# Interface mutations in a nanobody designed against a reactive intermediate/imine deaminase

The target was a reactive intermediate/imine deaminase from the Terrabacteria group.

Target sequence: MSAKKTYDGPIAAAGAPYSPVVEANGLVFISGQIPLDPKSRTVVMGDIHEQTKQTLDNLLGALKAAGCGPEDVLKTTIFLTDIGHYGIVNTIYGEVFHTNPPARSAVQVAALPFNVLIEIEAVAVKPD

Starting nanobody (VHH), numbered sequentially: EVQLVESGGGVVQPGRSLRLSCAASGFTLSDHSLHWVRQAPGKGLEWIGYILRLGYTKYNPSLKSLVTISRDDSTNTLYLQMNSLRAEDTAIYYCAKLGPLISGDNPLETLAYWGKGTLVTVSS

Computed backbone of the complex, before any changes:
């Protein structure tokens, strides 16, 4: 059993009671990413297209912090406030996860933090 | 209309470097996975690598030390830098784009939009 490691991705936790990235036993758990601009730390004001792109960019940044790429992701979970956005999200998501795509759930939820439209969490495996 | 136009090919001596260009139109290049693929005479397609959002790149392990993929978002142009060229690098080089909602076991299976290619001949 390897020791648990925790660190920040593009959006730091800033003292909140969670770790953006958690690693143990070759597995990497990435907290749900939302469409915050990492420079301003504010929500991207666009529609589902802009919010999905930013969320995936934040996810890619968190993967990079763990030494992982999109091909190392085992599972994603997509949280949407409107399942009607599924097709748009799917098209943008597929630009990142196109080769040996991870297992996936996509579900509608009542609300997300800061009233965002989308949140994505992931589990990855460390490359050797 | 999605269009991809490769340029920069030609005859080059072994050991030299060459940069290929791919001009893209009909879409924003930085929003998509963009790939380079080559086909040597009498051979099948060989995937070279891709570039994603934020500049993430992945390469065919057999070519990783020989090539670099980059892009210029201001001109919507994709590049392939090739170094220390050898005779076996003689091929038609293509840039290619993912099809909508396509995934597969390897990158070649995901590509739906292709340029016409540019020929690189490495000979003395």
């Amino acid at each position: 059993m390897s020791a648990k490691k925790t660190y920040d991705g593009p959006i730091a936790a800033a003292g909140a009671p969670y770790s953006p990235v958690v690693e143990a036993n070759g597995l990497v758990f990435i907290s749900g990413q939302i469409p915050l601009d990492p420079k301003s730390r504010t929500v991207v004001m666009g529609d589902i297209h802009e919010q999905t792109k930013q969320t995936l960019d934040n996810l890619l940044g968190a993967l990079k912090a763990a030494g992982c790429g999109p091909e190392d992701v085992l599972k994603t979970t997509i949280f949407l406030t409107d399942i009607g956005h599924y097709g748009i999200v799917n098209t943008i998501y597929g630009e990142v996860f196109h080769t040996n795509p991870p297992a996936r759930s996509a579900v509608q939820v009542a609300a997300l933090p800061f009233n965002v439209l989308i949140e994505i969490e992931a589990v990855a495996v460390k490359p050797d | 209309e999605v269009q991809l136009v490769e340029s920069g090919g030609g005859v080059v001596q072994p050991g030299r470097s060459l940069r290929l260009s791919c001009a893209a139109s009909g879409f924003t290049l930085s929003d998509h996975s963009l790939h380079w693929v080559r086909q040597a005479p009498g051979k099948g397609l060989e995937w070279i690598g891709y570039i994603l959002r934020l500049g993430y790149t992945k390469y065919n392990p057999s070519l990783k030390s020989l090539v670099t993929i980059s892009r210029d978002d201001s001109t919507n142009t994709l590049y392939l830098q090739m170094n220390s060229l050898r005779a076996e690098d003689t091929a038609i080089y293509y840039c290619a784009k993912l099809g909508p909602l396509i995934s597969g076991d390897n990158p070649l299976e995901t590509l739906a939009y292709w340029g016409k290619g540019t020929l690189v001949t490495v000979s003395s």

All structures were predicted, and every effect on binding described here came from a computed assessment of the interface rather than an experiment.

## The CDR3 and CDR2 contacts

The first mutant combined Leu101→Thr and Asn106→Leu in CDR3, and it ranked far worse than the starting design, the initial incumbent. The binder's Leu101 had rested on the target's helical residues Asn90 and Thr91, while Asn106 had only grazed target Thr99. The mutant could not be placed confidently on the target, and neither mutation could be blamed individually.

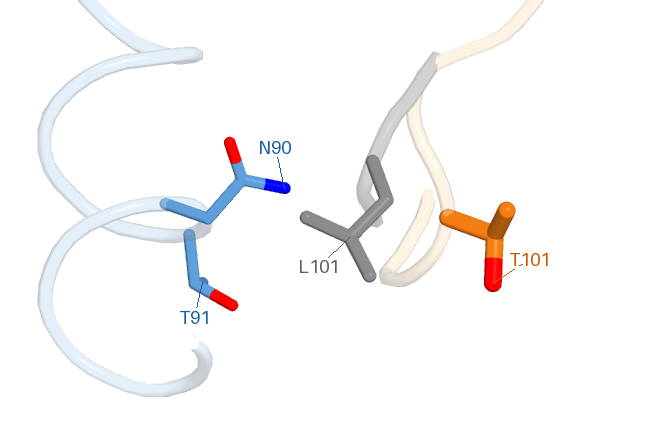
Leu101→Thr beside target Asn90 and Thr91, with the old side chain in gray, the new one in orange and target residues in blue. Each close-up shows one of several predicted models, with close polar atoms joined by dashes; the text follows the consensus of the predictions, so the two can differ.

Tyr56→Met, in CDR2, was expected to hurt binding severely. The tyrosine had lain against target Gly69 and Pro70 and hydrogen-bonded to Glu71. No reliable pose emerged with methionine, whose flexible chain probably replaced neither the flat ring nor its hydroxyl.

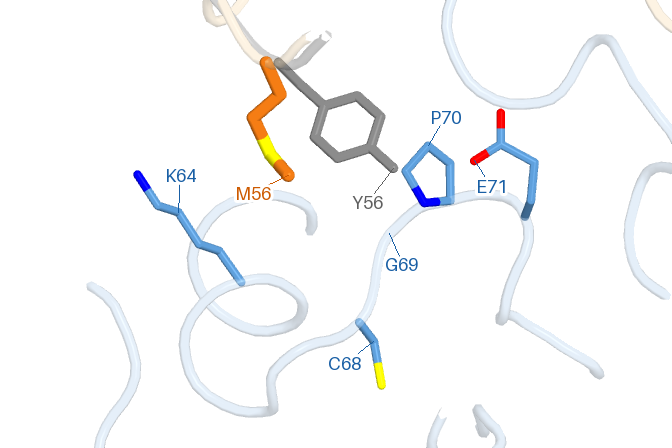
Tyr56→Met, overlaid on the incumbent's pose, near target Gly69, Pro70 and Glu71.

A double CDR2 mutant, Arg53→Tyr with Tyr56→Phe, ranked far below the incumbent. The binder's Arg53 had packed against target Lys53 and formed a salt bridge with Asp57. The mutations removed both that positive charge and the hydroxyl that had bonded to target Glu71. Either loss might have mattered, but the modelled complex was too uncertain to interpret.

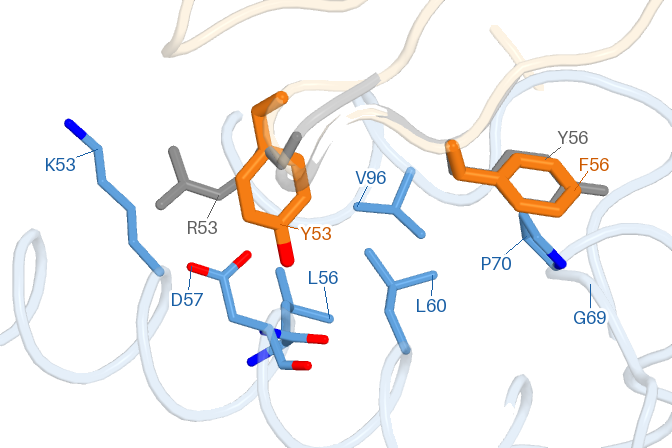
Arg53→Tyr and Tyr56→Phe, overlaid on the incumbent's pose, with target Lys53, Asp57, Gly69 and Pro70.

In CDR3, Ser103→Pro ranked much worse. Serine had fitted against His98 and Pro101 of a target loop, and the proline mutant had no dependable placement. Because the adjacent binder residue, Gly104, made backbone hydrogen bonds to that loop, proline's rigid ring may have disturbed the alignment of the two main chains.

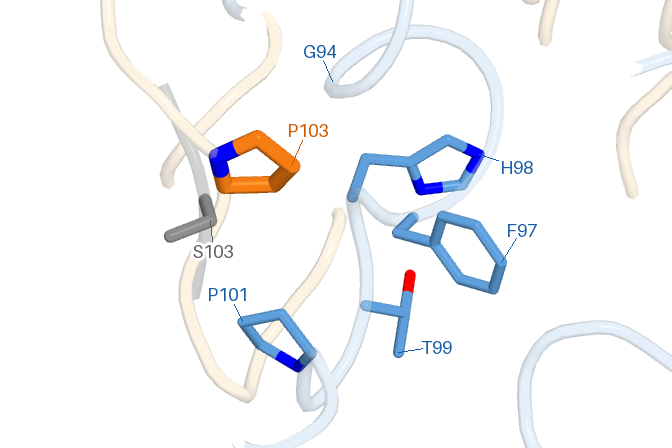
Ser103→Pro beside target His98, Thr99 and Pro101.

Leu101→Val, made alone in CDR3, ranked worse than the incumbent. Leucine's contacts with target Asn90 and Thr91 gave way to an uncertain pose. Valine is also hydrophobic but branches at the β-carbon, next to the backbone, which may have restricted the shapes available to the loop.

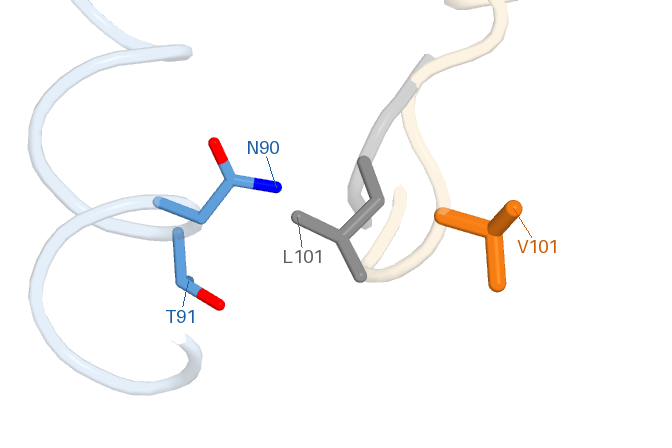
Leu101→Val facing target Asn90 and Thr91.

## CDR1 and the CDR3 residues around target His98

The CDR1 mutation Asp31→Tyr was expected to hurt binding greatly. Aspartate had both packed against target Lys53 and formed a salt bridge with it. A bulky, neutral ring could not supply that charge pairing, a plausible reason why no confident complex was predicted.

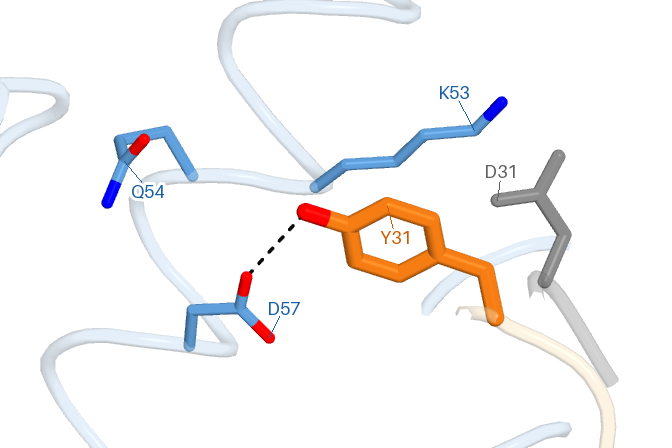
Asp31→Tyr near target Lys53, Gln54 and Asp57.

Together, Leu98→Gly and Pro107→Ser in CDR3 ranked far worse. The binder's Leu98 had contacted target Glu95 and His98, and its Pro107 had leaned on target Thr99. The mutant lacked a trustworthy pose. Both mutations removed nonpolar surface and could have loosened the loop, but their effects were not separated.

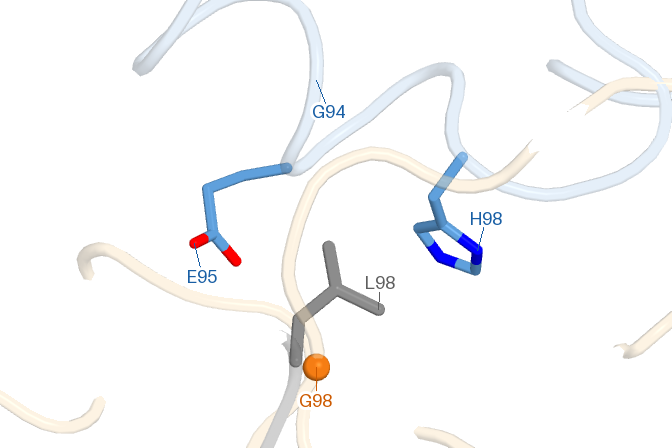
Leu98→Gly, overlaid on the incumbent's pose, with target Gly94, Glu95 and His98.

Leu98→Val ranked better, and this mutant became the incumbent. Where leucine had touched both Glu95 and His98 of the target, valine retained only the histidine contact. Added contacts therefore did not explain the gain; a more compact side chain may simply have fitted the base of CDR3 more comfortably.

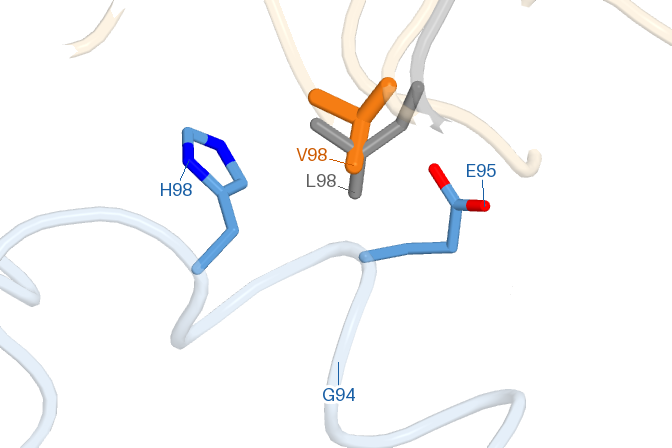
Leu98→Val beside target Gly94, Glu95 and His98.

On this new background, Val98→Thr left the ranking essentially unchanged, and valine was retained. Threonine sat against target His98 as valine had. The two residues have nearly the same shape, suggesting that size mattered more here than a strictly nonpolar surface.

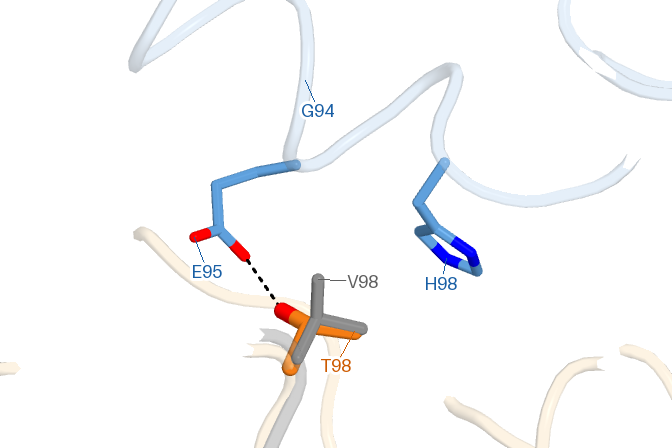
Val98→Thr beside target Gly94, Glu95 and His98.

The CDR3 pair Leu101→Tyr and Ser103→Glu ranked far below the incumbent. Leucine had met target Asn90 and Thr91, and serine target His98 and Pro101, but the replacements could not be located reliably. A long, charged glutamate may have been hard to accommodate against the target loop, although the tyrosine could also have contributed.

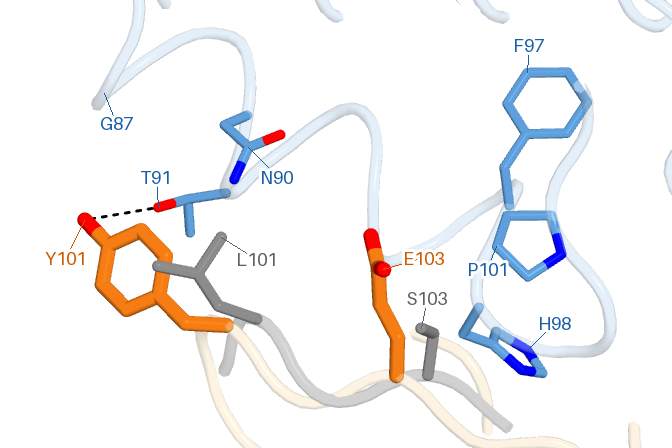
Leu101→Tyr and Ser103→Glu with target Asn90, Thr91, His98 and Pro101.

Asp31→Tyr, now made in the binder carrying Val98, again ranked far worse. The incumbent had kept the salt bridge between its Asp31 and target Lys53, and the tyrosine mutant once more lacked a credible pose. Agreement across two backgrounds strengthened the inference that a small acidic residue suited this position.

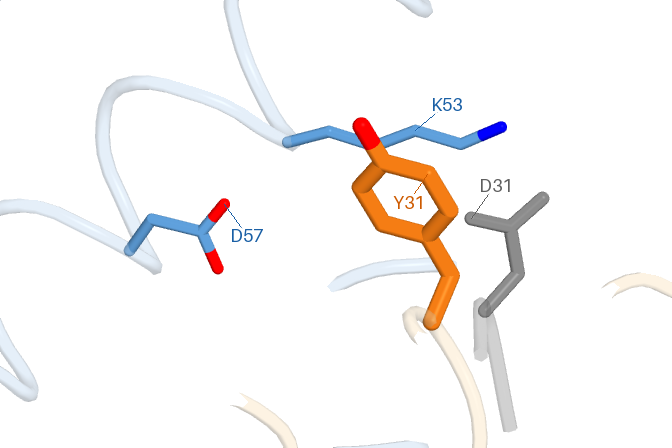
Asp31→Tyr near target Lys53 and Asp57.

Val98→Tyr was expected to hurt binding substantially. Valine had nestled against target His98, whereas the tyrosine mutant could not be positioned with confidence. The ring was probably too large, consistent with valine and threonine both ranking above leucine at this CDR3 site.

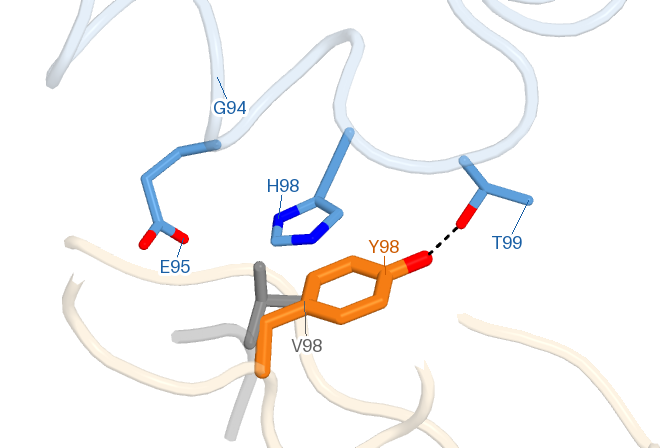
Val98→Tyr with target Gly94, Glu95, His98 and Thr99.

Back in CDR1, Ser33→Gly ranked worse. Serine had hydrogen-bonded to target Glu95 through the backbone, and had both bonded to and packed against target His98. Glycine merely brushed Glu95. The target histidine gained a hydrogen bond from binder His35 but lost its packing with binder Tyr50, and the new bond apparently did not make up for the losses.

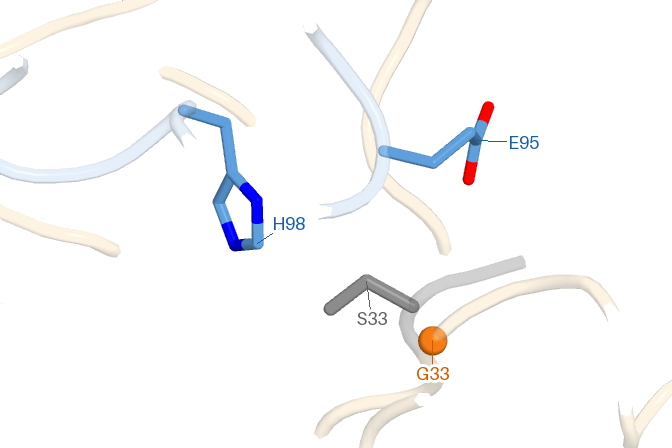
Ser33→Gly beside target Glu95 and His98.

## Residues facing the target helices

Shortening a CDR2 side chain with Leu52→Val gave a mutant that ranked worse. In the incumbent, leucine made only glancing contact with target Pro70, Glu95 and Val96, and valine made similarly faint contact with Glu95 and His98. The shorter residue probably fell further short of the nearby hydrophobic surface, although such marginal contacts offered little evidence.

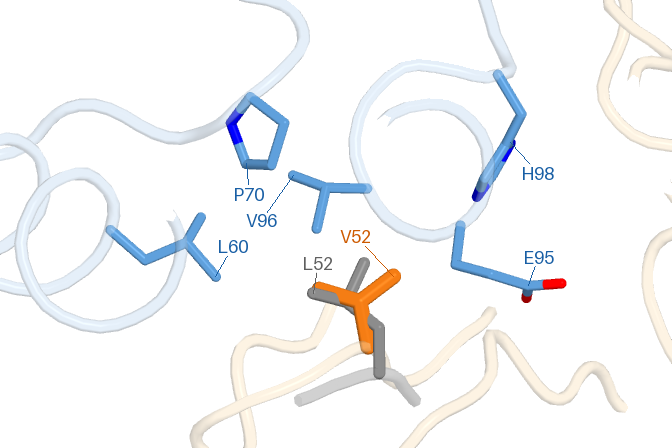
Leu52→Val among target Leu60, Pro70, Glu95, Val96 and His98.

Leu52→Ile in CDR2, combined with Asp105→Arg in CDR3, ranked far better, and both mutations were carried forward. Isoleucine packed against target Leu60 and Val96, replacing leucine's loose contacts with a closer hydrophobic fit. Arginine, like the aspartate before it, scarcely reached target Thr99 and Asn100. Elsewhere, binder His32 lost its hydrogen bond to target Glu95. The new packing offered one plausible explanation, but the charge reversal was not tested separately, so the gain could be assigned only to the pair.

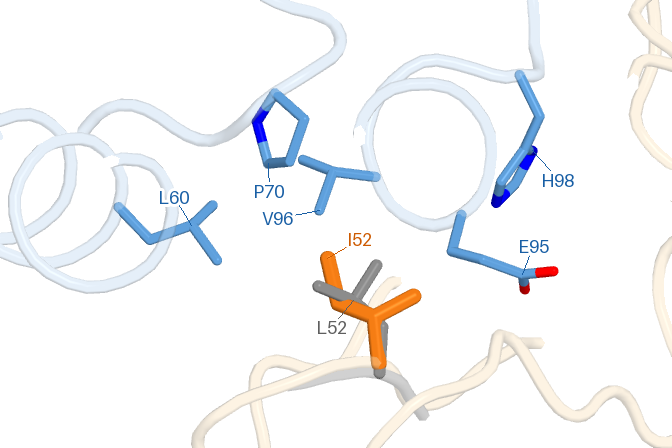
Leu52→Ile among target Leu60, Pro70, Glu95, Val96 and His98.

Leu101→Phe in CDR3 was expected neither to help nor to hurt appreciably, and the incumbent stood. Phenylalanine kept leucine's contact with target Asn90 but not that with Thr91. The position thus appeared to tolerate an aromatic ring, and packing against the threonine seemed dispensable.

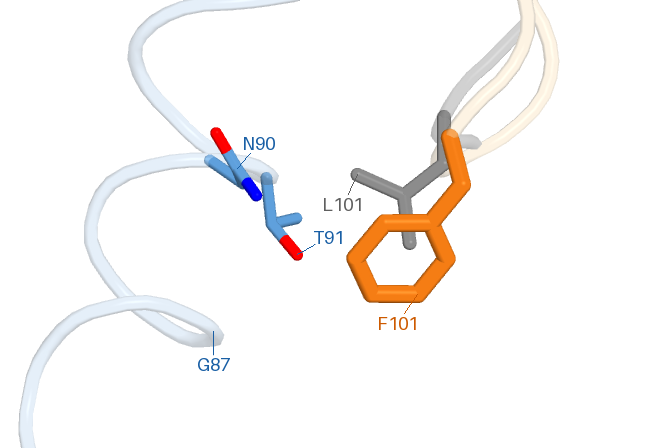
Leu101→Phe near target Gly87, Asn90 and Thr91.

Removing the same side chain with Leu101→Gly ranked better and produced a new incumbent. Glycine hardly touched target Asn90 and Thr91, where leucine had packed, so the contacts did not account for the improvement. Greater backbone freedom may have let CDR3 settle more favorably. That reading would fit the neutral result with phenylalanine and the poorer one with β-branched valine; threonine and tyrosine had been tested only alongside other mutations.

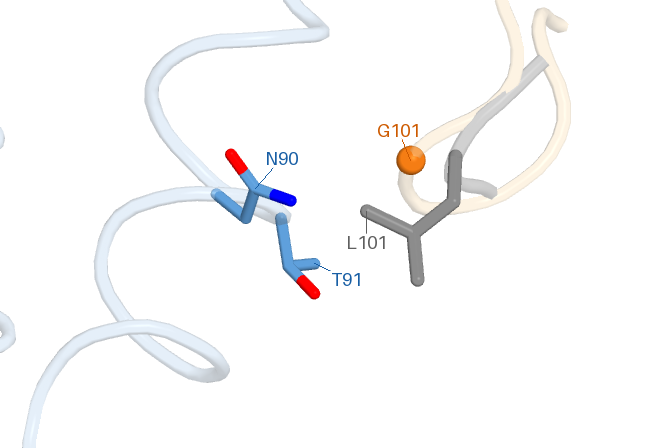
Leu101→Gly facing target Asn90 and Thr91.

The CDR1 mutation Ser33→Lys ranked far worse than the incumbent. Lysine preserved serine's backbone hydrogen bond to target Glu95, as well as the bond and packing with His98. The losses lay elsewhere: binder Tyr50, Arg53 and Ser103 no longer packed against target His98, Val96 and Pro101, respectively. Accommodating the long, charged side chain probably shifted the surrounding interface, even though its own contacts looked intact.

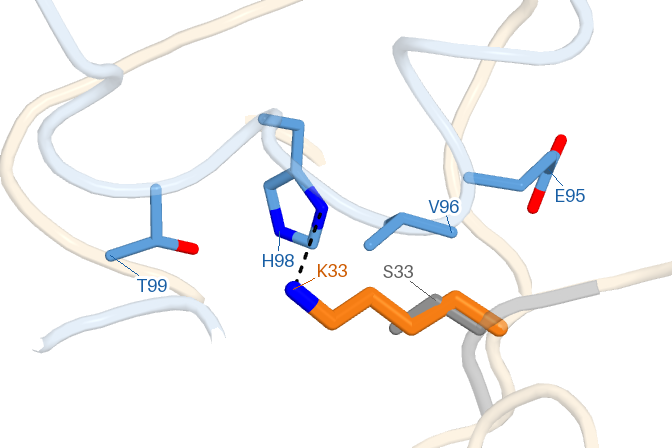
Ser33→Lys with target Glu95, Val96, His98 and Thr99.

## The interface as a whole

The best design overall carried Leu52→Ile, Leu98→Val, Leu101→Gly and Asp105→Arg. It ranked far better than the starting nanobody, and its interface was predicted with confidence.

Final sequence: EVQLVESGGGVVQPGRSLRLSCAASGFTLSDHSLHWVRQAPGKGLEWIGYIIRLGYTKYNPSLKSLVTISRDDSTNTLYLQMNSLRAEDTAIYYCAKVGPGISGRNPLETLAYWGKGTLVTVSS

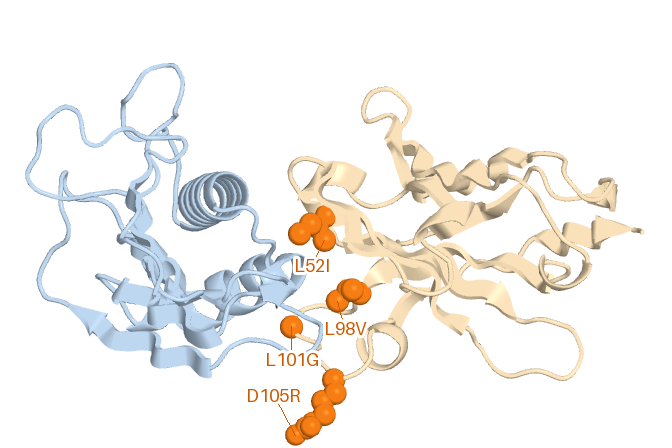
The final complex, with the target in pale blue, the binder in pale orange and side chains that differ from the start as orange spheres.

Along the target's helices, the predictions favored complementary charges beside a small hydrophobic patch. An acidic binder residue, Asp31, paired with target Lys53, and a basic one, Arg53, with target Asp57. Binder Ile52, introduced together with Arg105, covered target Leu60 and Val96. Two binder tyrosines supplied aromatic surfaces: Tyr56 lay on target Gly69 and Pro70, while Tyr50 met target His98 and hydrogen-bonded to Glu71.

Around the target's His98 loop, the predictions favored compact residues. The binder's Ser33 provided a small hydrogen-bonding group, and valine or threonine suited its position 98. Binder Ser103, Gly104 and Pro107 followed the loop closely, with the glycine pairing backbone to backbone with target His98 and Asn100. Binder position 101 needed no side chain at all.

The predictions disfavored bulky replacements at binder positions 31, 33 and 98, glycine at 33, valine at 52 or 101, methionine at 56 and proline at 103. Overall, they favored a binder that kept its salt bridges and hydrogen bonds to the target loop, with side chains small enough to approach that loop without crowding it.